Scientist: One glutamate stands out on the conjugal transfer protein TrbM from Enterobacterales, with three side chains of our starting nanobody hydrogen-bonded to it.

The target sequence is: MNNKFLTALLMSILAFSSTYAVADDSDPSVINQSVDANDPCTVFLCMAGKVRGETPSECSGPNKTFFKIVKKKKGKFKPSQTFDARKAFLGNCPSADPKEVSKILSKFGKVR

The nanobody sequence, numbered sequentially like the target, is: EVQLVESGGGLVQAGGSLRLSCVASGINANLNMVAWYRQPPGNERDWVATISNSWTLYADSVKGRFTVSRDNAKNTLYLQMNSLEPEDTATYYCWDWKRYIWGQGTLVTVSS

Folding the sequences together gives this model.
Amino acid sequence: MNNKFLTALLMSILAFSSTYAVADDSDPSVINQSVDANDPCTVFLCMAGKVRGETPSECSGPNKTFFKIVKKKKGKFKPSQTFDARKAFLGNCPSADPKEVSKILSKFGKVR
Amino acid sequence: EVQLVESGGGLVQAGGSLRLSCVASGINANLNMVAWYRQPPGNERDWVATISNSWTLYADSVKGRFTVSRDNAKNTLYLQMNSLEPEDTATYYCWDWKRYIWGQGTLVTVSS
């Protein structure tokens, strides 16, 4: 698999105006379906791994999505509001296990 | 129109083993990232294991005893369950990450 072709396909500077790496994916074998990096269930599963020290490359985008959820007021980081926003985001996943969500938020909910 | 069908559940003595299957059928029924969940009687649905193209992840309660695998040619996800305990009694479901669909479940009963 030549990274050159995958990079070119992923250079599709699509539509999201946000910095998330959500790209069209035609590679059948790669969790480039993880171009669902903004998908709450993808983020949930990847962050469940991060709690356990597992950071596979396919989770790089989804993990980044989680940590990009930050609340600030007048430029000051707001840990409690960040926790609540991250909780709400994971709550959009109908399959998110509440016990696992609690582990994720306990470790990473207030971390910049 | 993809359907997930779990099978392989049954009654087993503590210390025993079972292998569960989850078969995806329908047009474009490829399984990319899939998870096993379980629902103990009277309880919420708990995450058990995740498999993608490049990694696997297990809940702490099953790590070392359960192994998830798949056969892409058959669109089939497997859960090998060893050293079963009464606490593993549950209806086991597969979950398709992309399509947000559940299978119908297969009941596993582990007797002491």

Colleague: That is the target's Glu58. The site also includes a helix bearing Cys41 and Leu45, and a loop bearing Pro94 and Ser95. Every structure and outcome here is a computed prediction, untested by experiment. Each mutant alters the template, meaning the best binder so far.

Scientist: Binder Ser54, in CDR2, makes one of those bonds to Glu58. What does Ser54Asp do?

Colleague: It is predicted to weaken binding. The aspartate finds no stable partner, probably because the target's glutamate repels another negative charge.

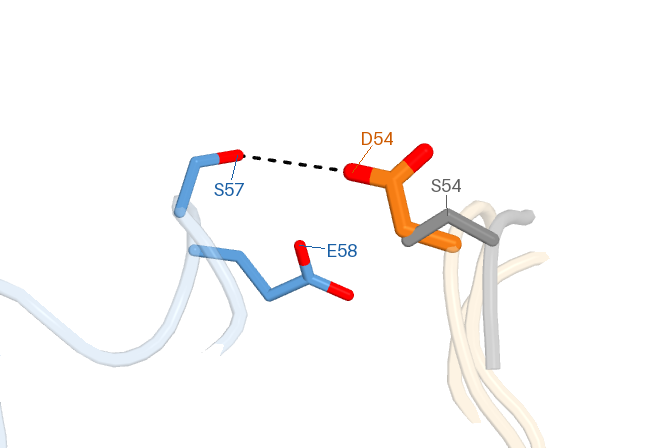
Ser54Asp near target Ser57 and Glu58, with the old binder overlaid on the new pose (old side chain gray, new orange, target blue). Throughout, dashed lines are the polar contacts of just the one model drawn; the text counts only contacts that most of the models share.

Scientist: And Ser54Thr/Tyr100Trp? Besides that serine, it replaces a CDR3 tyrosine that hydrogen-bonds to target Asp39 and lies against Asp39, Cys41 and Pro94.

Colleague: Predicted binding weakens sharply. Thr54 keeps the bond to Glu58, while Trp100 reaches Cys41 and Pro94 but loses Asp39. That makes the missing tyrosine hydroxyl a suspect, though either substitution could contribute.

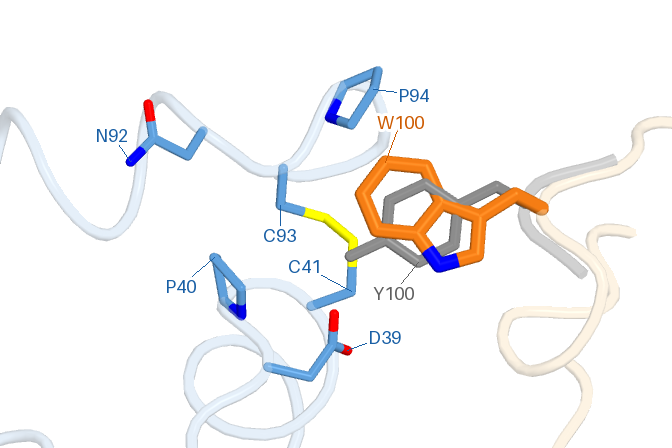
Tyr100Trp beside target Asp39, Cys41 and Pro94.

Scientist: Asn53His/Ser54Gly changes an asparagine with no lasting contact, and again the serine bonded to Glu58. What happens?

Colleague: Predicted binding is about the same, so the template stays. In a shifted pose, His53 grazes target Ile31 and Gly54 grazes Glu58. The serine's hydrogen bond seems dispensable, at least in this pairing.

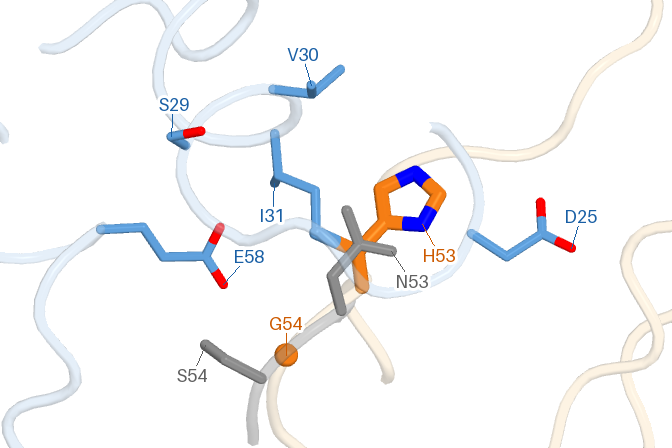
Asn53His/Ser54Gly near target Ile31 and Glu58.

Scientist: Binder Thr50, in CDR2, rests on target Leu45, and Tyr100 holds Asp39, Cys41 and Pro94. What about Thr50Arg/Tyr100Pro?

Colleague: It is predicted to weaken binding greatly. No reliable pose emerges, so contacts cannot explain it. A long, charged arginine may fit poorly against leucine, and proline lacks both the aromatic ring and the hydroxyl.

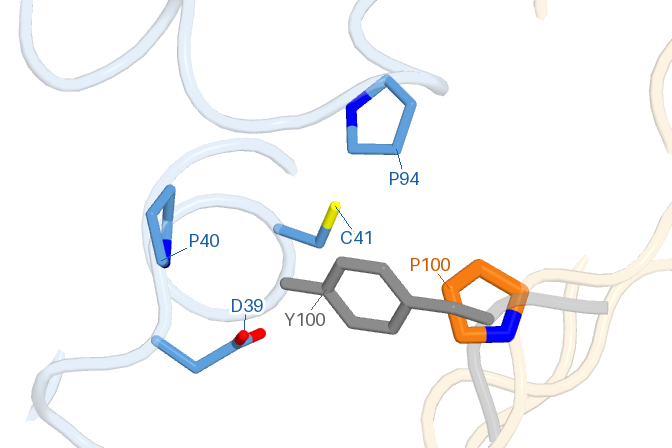
Tyr100Pro overlaid on the earlier design's pose, near target Asp39, Cys41 and Pro94.

Scientist: Take Asn32Tyr/Trp95Leu. The CDR1 asparagine brushes target Pro28 and Ile31, and the CDR3 tryptophan lies against Cys41 and Ser95.

Colleague: Binding is predicted to change little, and neither substitution is kept. Tyr32 skims target Gln33 and Ser34, and Leu95 only skims Ser95. As the pose moves, binder Trp55 gains Leu45 and binder Lys63 pairs with Glu54, perhaps offsetting the lost packing.

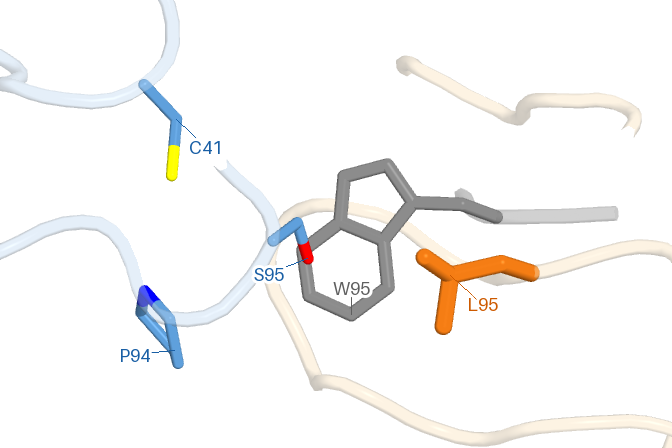
Trp95Leu beside target Cys41, Pro94 and Ser95.

Scientist: What of Trp55Tyr/Tyr100Lys? That CDR2 tryptophan covers target Cys46, Pro56, Glu58 and Cys59 and hydrogen-bonds to Glu58, while Tyr100 has its bond to Asp39.

Colleague: The prediction is much weaker binding. The binder shifts, leaving Tyr55 against just Glu54 and Pro56, and Lys100 in a salt bridge with target Asp36. A new charge pair apparently cannot make up for two sets of aromatic contacts.

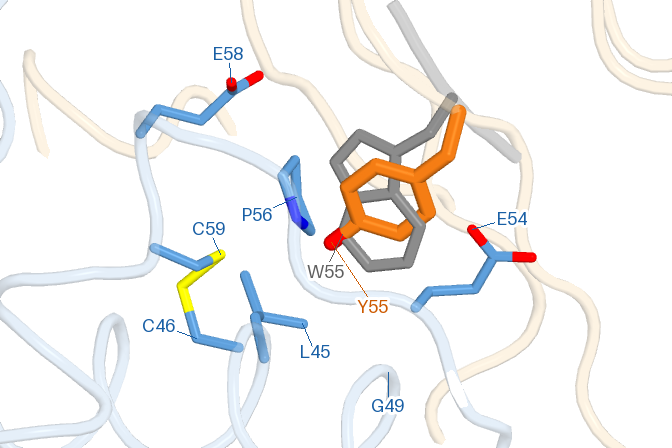
Trp55Tyr with target Cys46, Glu54, Pro56, Glu58 and Cys59.

Scientist: Binder Ser52, in CDR2, also hydrogen-bonds to Glu58. How does Ser52Asn fare?

Colleague: Binding is predicted to weaken. Asparagine makes only slight contact with Glu58, so it seems to give up the bond without adding useful packing.

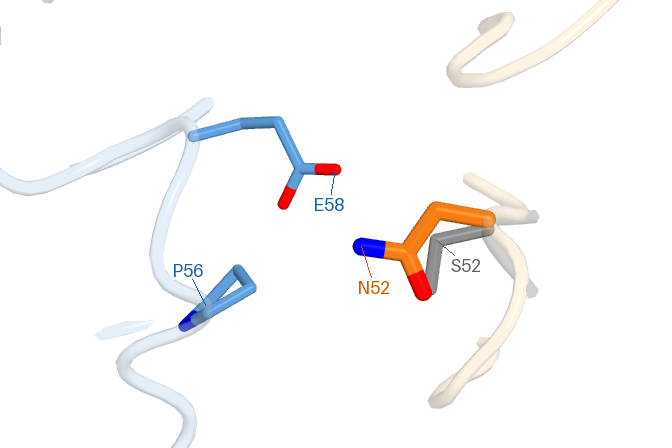
Ser52Asn near target Pro56 and Glu58, with the old binder overlaid on the new pose.

Scientist: Asn28Asp/Thr56Val changes a CDR1 and a CDR2 residue, neither in steady contact with the target. Does it matter?

Colleague: It is predicted to strengthen binding, and this mutant becomes the template. Asp28 still has no partner, and Val56 just brushes target Glu54. The pose shifts, bringing binder Trp55 onto Leu45, but other contacts are lost, so the cause is unclear.

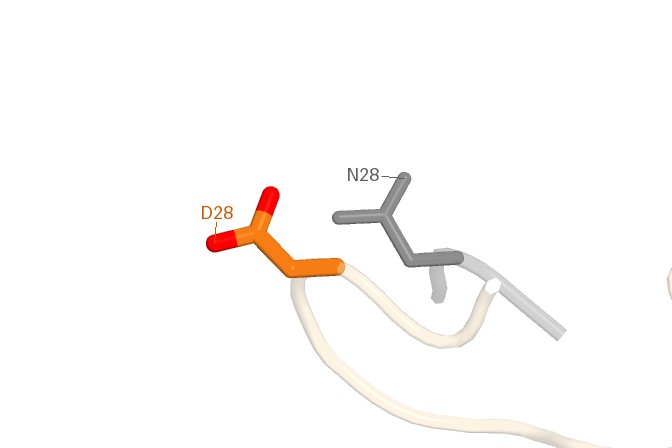
Asn28Asp, with no target residue near enough to be drawn.

Scientist: Now Leu31Ile/Ser54Gly? The CDR1 leucine has no steady contact, and in this template Ser54 only grazes Glu58.

Colleague: Predicted binding weakens a great deal. Neither new residue engages the target, yet the pose moves, and framework Tyr37 loses a hydrogen bond to target Ser95. Glycine was tolerated in the earlier pairing, so the isoleucine or the changed background may matter, possibly through loop shape.

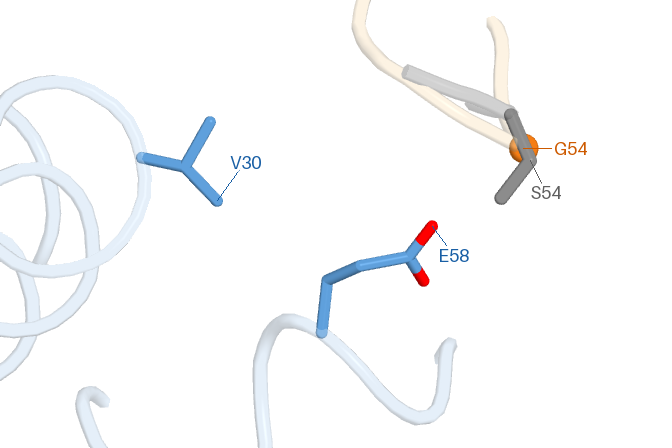
Ser54Gly near target Val30 and Glu58.

Scientist: Ser52 still has its hydrogen bond to Glu58. What does Ser52Leu do?

Colleague: This one is predicted to strengthen binding, and it is carried forward. Leucine nestles against target Val35 and Glu58. In the adjusted pose, binder Met33 also reaches Val35, and binder Asn53 bonds to the backbone of Gln33. Nonpolar packing, which the similarly sized asparagine did not supply, seems worth more here than the serine's bond.

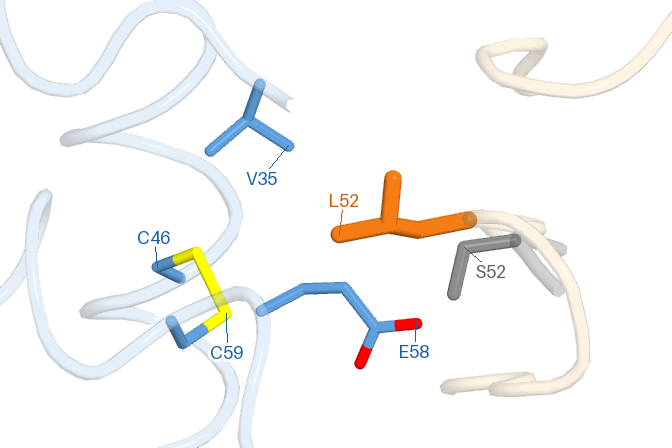
Ser52Leu among target Val35, Cys46, Glu58 and Cys59, with the old binder overlaid on the new pose.

Scientist: Binder Asn53 now touches target Asn32 and hydrogen-bonds to both Glu58 and the Gln33 backbone. What about Asn53Phe?

Colleague: It is predicted to weaken binding severely. The ring lies on Val35 and Glu58 but can make neither hydrogen bond, and the pose moves. Histidine passed earlier, when this position was idle, so the need for those bonds probably arrives with Leu52.

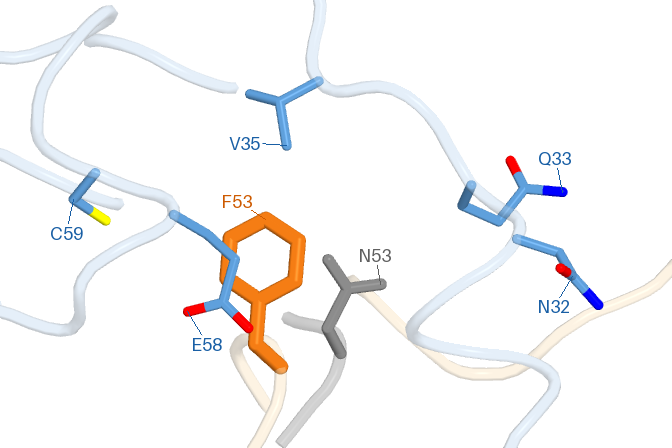
Asn53Phe with target Asn32, Gln33, Val35 and Glu58.

Scientist: Consider Leu52Lys/Ala59Ile. The leucine sits against target Val35 and Glu58, and the CDR2 alanine lightly touches Arg52.

Colleague: Much weaker binding is predicted. Lys52 forms salt bridges with target Asp36 and Glu58 and touches Leu45, but Val35 is lost in the shifted pose. Ile59 merely brushes Arg52 and Glu100. The salt bridges may not repay the cost of stripping water from a charge, though the bulkier isoleucine could also be responsible.

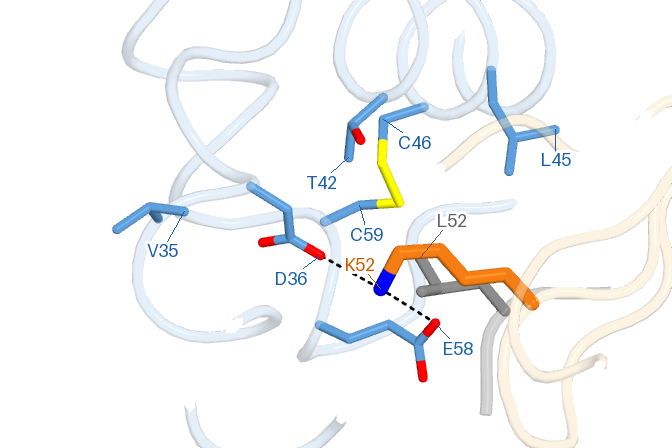
Leu52Lys with target Val35, Asp36, Leu45 and Glu58.

Scientist: Binder Met33, in CDR1, lies on target Gln33 and Val35. And Met33Ile?

Colleague: Predicted binding is essentially unchanged, so methionine stays. The shorter isoleucine hardly reaches Val35, but the pose shifts and binder Leu52, Trp55 and Leu57 all meet target Leu45, which may compensate.

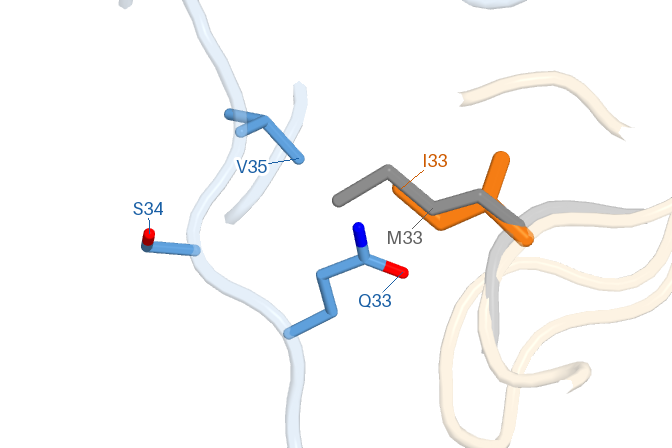
Met33Ile beside target Gln33, Ser34 and Val35.

Scientist: Leu52His/Trp97Met replaces the leucine on Val35 and Glu58, plus a CDR3 tryptophan that covers target Cys41, Thr42 and Leu45 and hydrogen-bonds to Thr42. The result?

Colleague: Binding is predicted to weaken substantially. With the pose altered, His52 touches Val35 and Leu45 and bonds to Glu58, while Met97 keeps only Cys41. Losing the aromatic cover over that helix is a plausible cause, but the histidine's share is unknown.

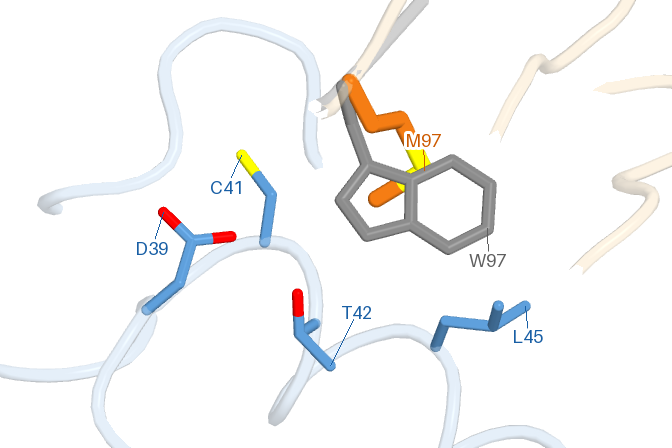
Trp97Met facing target Cys41, Thr42 and Leu45.

Scientist: What about Asn53Asp/Tyr58Asp? Asn53 has its bonds to target Gln33 and Glu58, and the CDR2 tyrosine just brushes Arg52.

Colleague: A large weakening of binding is predicted. The pose shifts, and Asp53 loses both bonds and sits against the like-charged Glu58. Binder Asp58 forms no salt bridge with Arg52. Repulsion is a likely contributor, as with Ser54Asp.

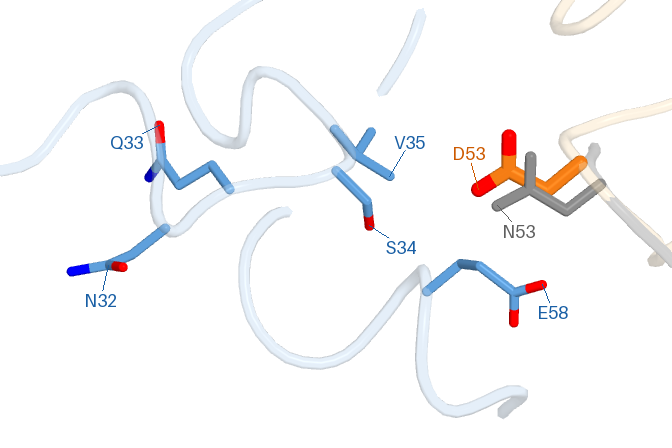
Asn53Asp with target Asn32, Gln33, Val35 and Glu58.

Scientist: How does Leu57Ile/Trp97Tyr do? The CDR2 leucine contacts target Ala48, Gly49, Arg52 and Glu54, and Trp97 spans Cys41, Thr42 and Leu45.

Colleague: It is predicted to strengthen binding and becomes the template. Ile57 keeps all but Ala48, and Tyr97 keeps Cys41 and Leu45. In the new pose, binder Met33 takes up Thr42, while Leu52 and Trp55 close onto Leu45. The pair may let the binder settle better against the helix, although other mutants gained similar Leu45 contacts without benefit. Neither substitution can be credited alone.

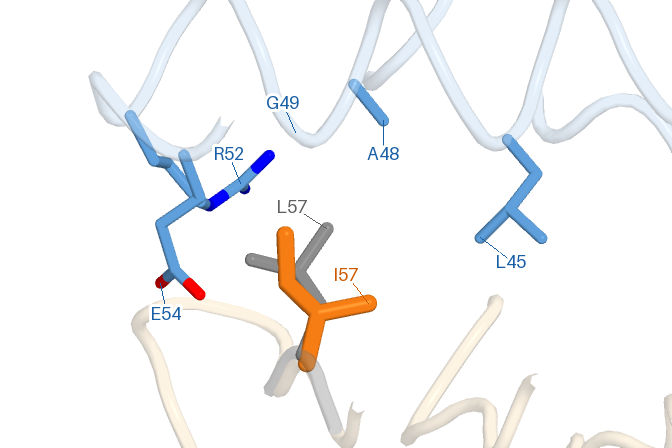
Leu57Ile beside target Ala48, Gly49, Arg52 and Glu54.

Scientist: Which design is best overall?

Colleague: That last one, Asn28Asp/Ser52Leu/Thr56Val/Leu57Ile/Trp97Tyr relative to the start. It is predicted to bind far more strongly than the starting nanobody, with a confidently modelled interface.

Its sequence is: EVQLVESGGGLVQAGGSLRLSCVASGIDANLNMVAWYRQPPGNERDWVATILNSWVIYADSVKGRFTVSRDNAKNTLYLQMNSLEPEDTATYYCWDYKRYIWGQGTLVTVSS

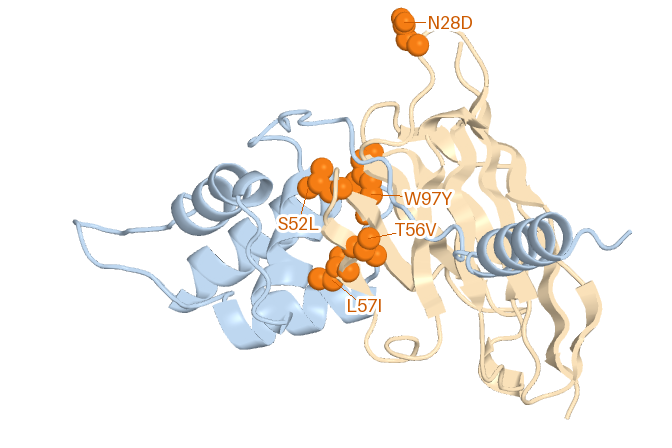
The final complex, with the target pale blue, the binder pale orange and side chains that differ from the start as orange spheres.

Scientist: So what does this target want from a binder?

Colleague: The predictions favor nonpolar and aromatic cover around target Leu45: leucine at binder position 52, tryptophan at 55 and an aromatic ring at 97, with Ile57 farther along the helix. Alongside Leu52, they favor asparagine at 53, bonding to target Glu58 and the Gln33 backbone. Tyrosine at 100 suits target Asp39, Cys41 and Pro94. Every mutant replacing it is predicted to bind much more weakly, though each carries a second substitution.

The framework contributes too, through positions never varied. Binder Tyr37 and Trp102 meet target Ser95, Trp47 lies on Arg52, Asp97 and Glu100, and binder Asp46, Asp60 and Lys63 form salt bridges.

The predictions argue against aspartate near target Glu58, phenylalanine at binder position 53 and asparagine at 52. Trading snug packing for a lysine salt bridge also looks unfavorable, though that evidence comes only from double mutants.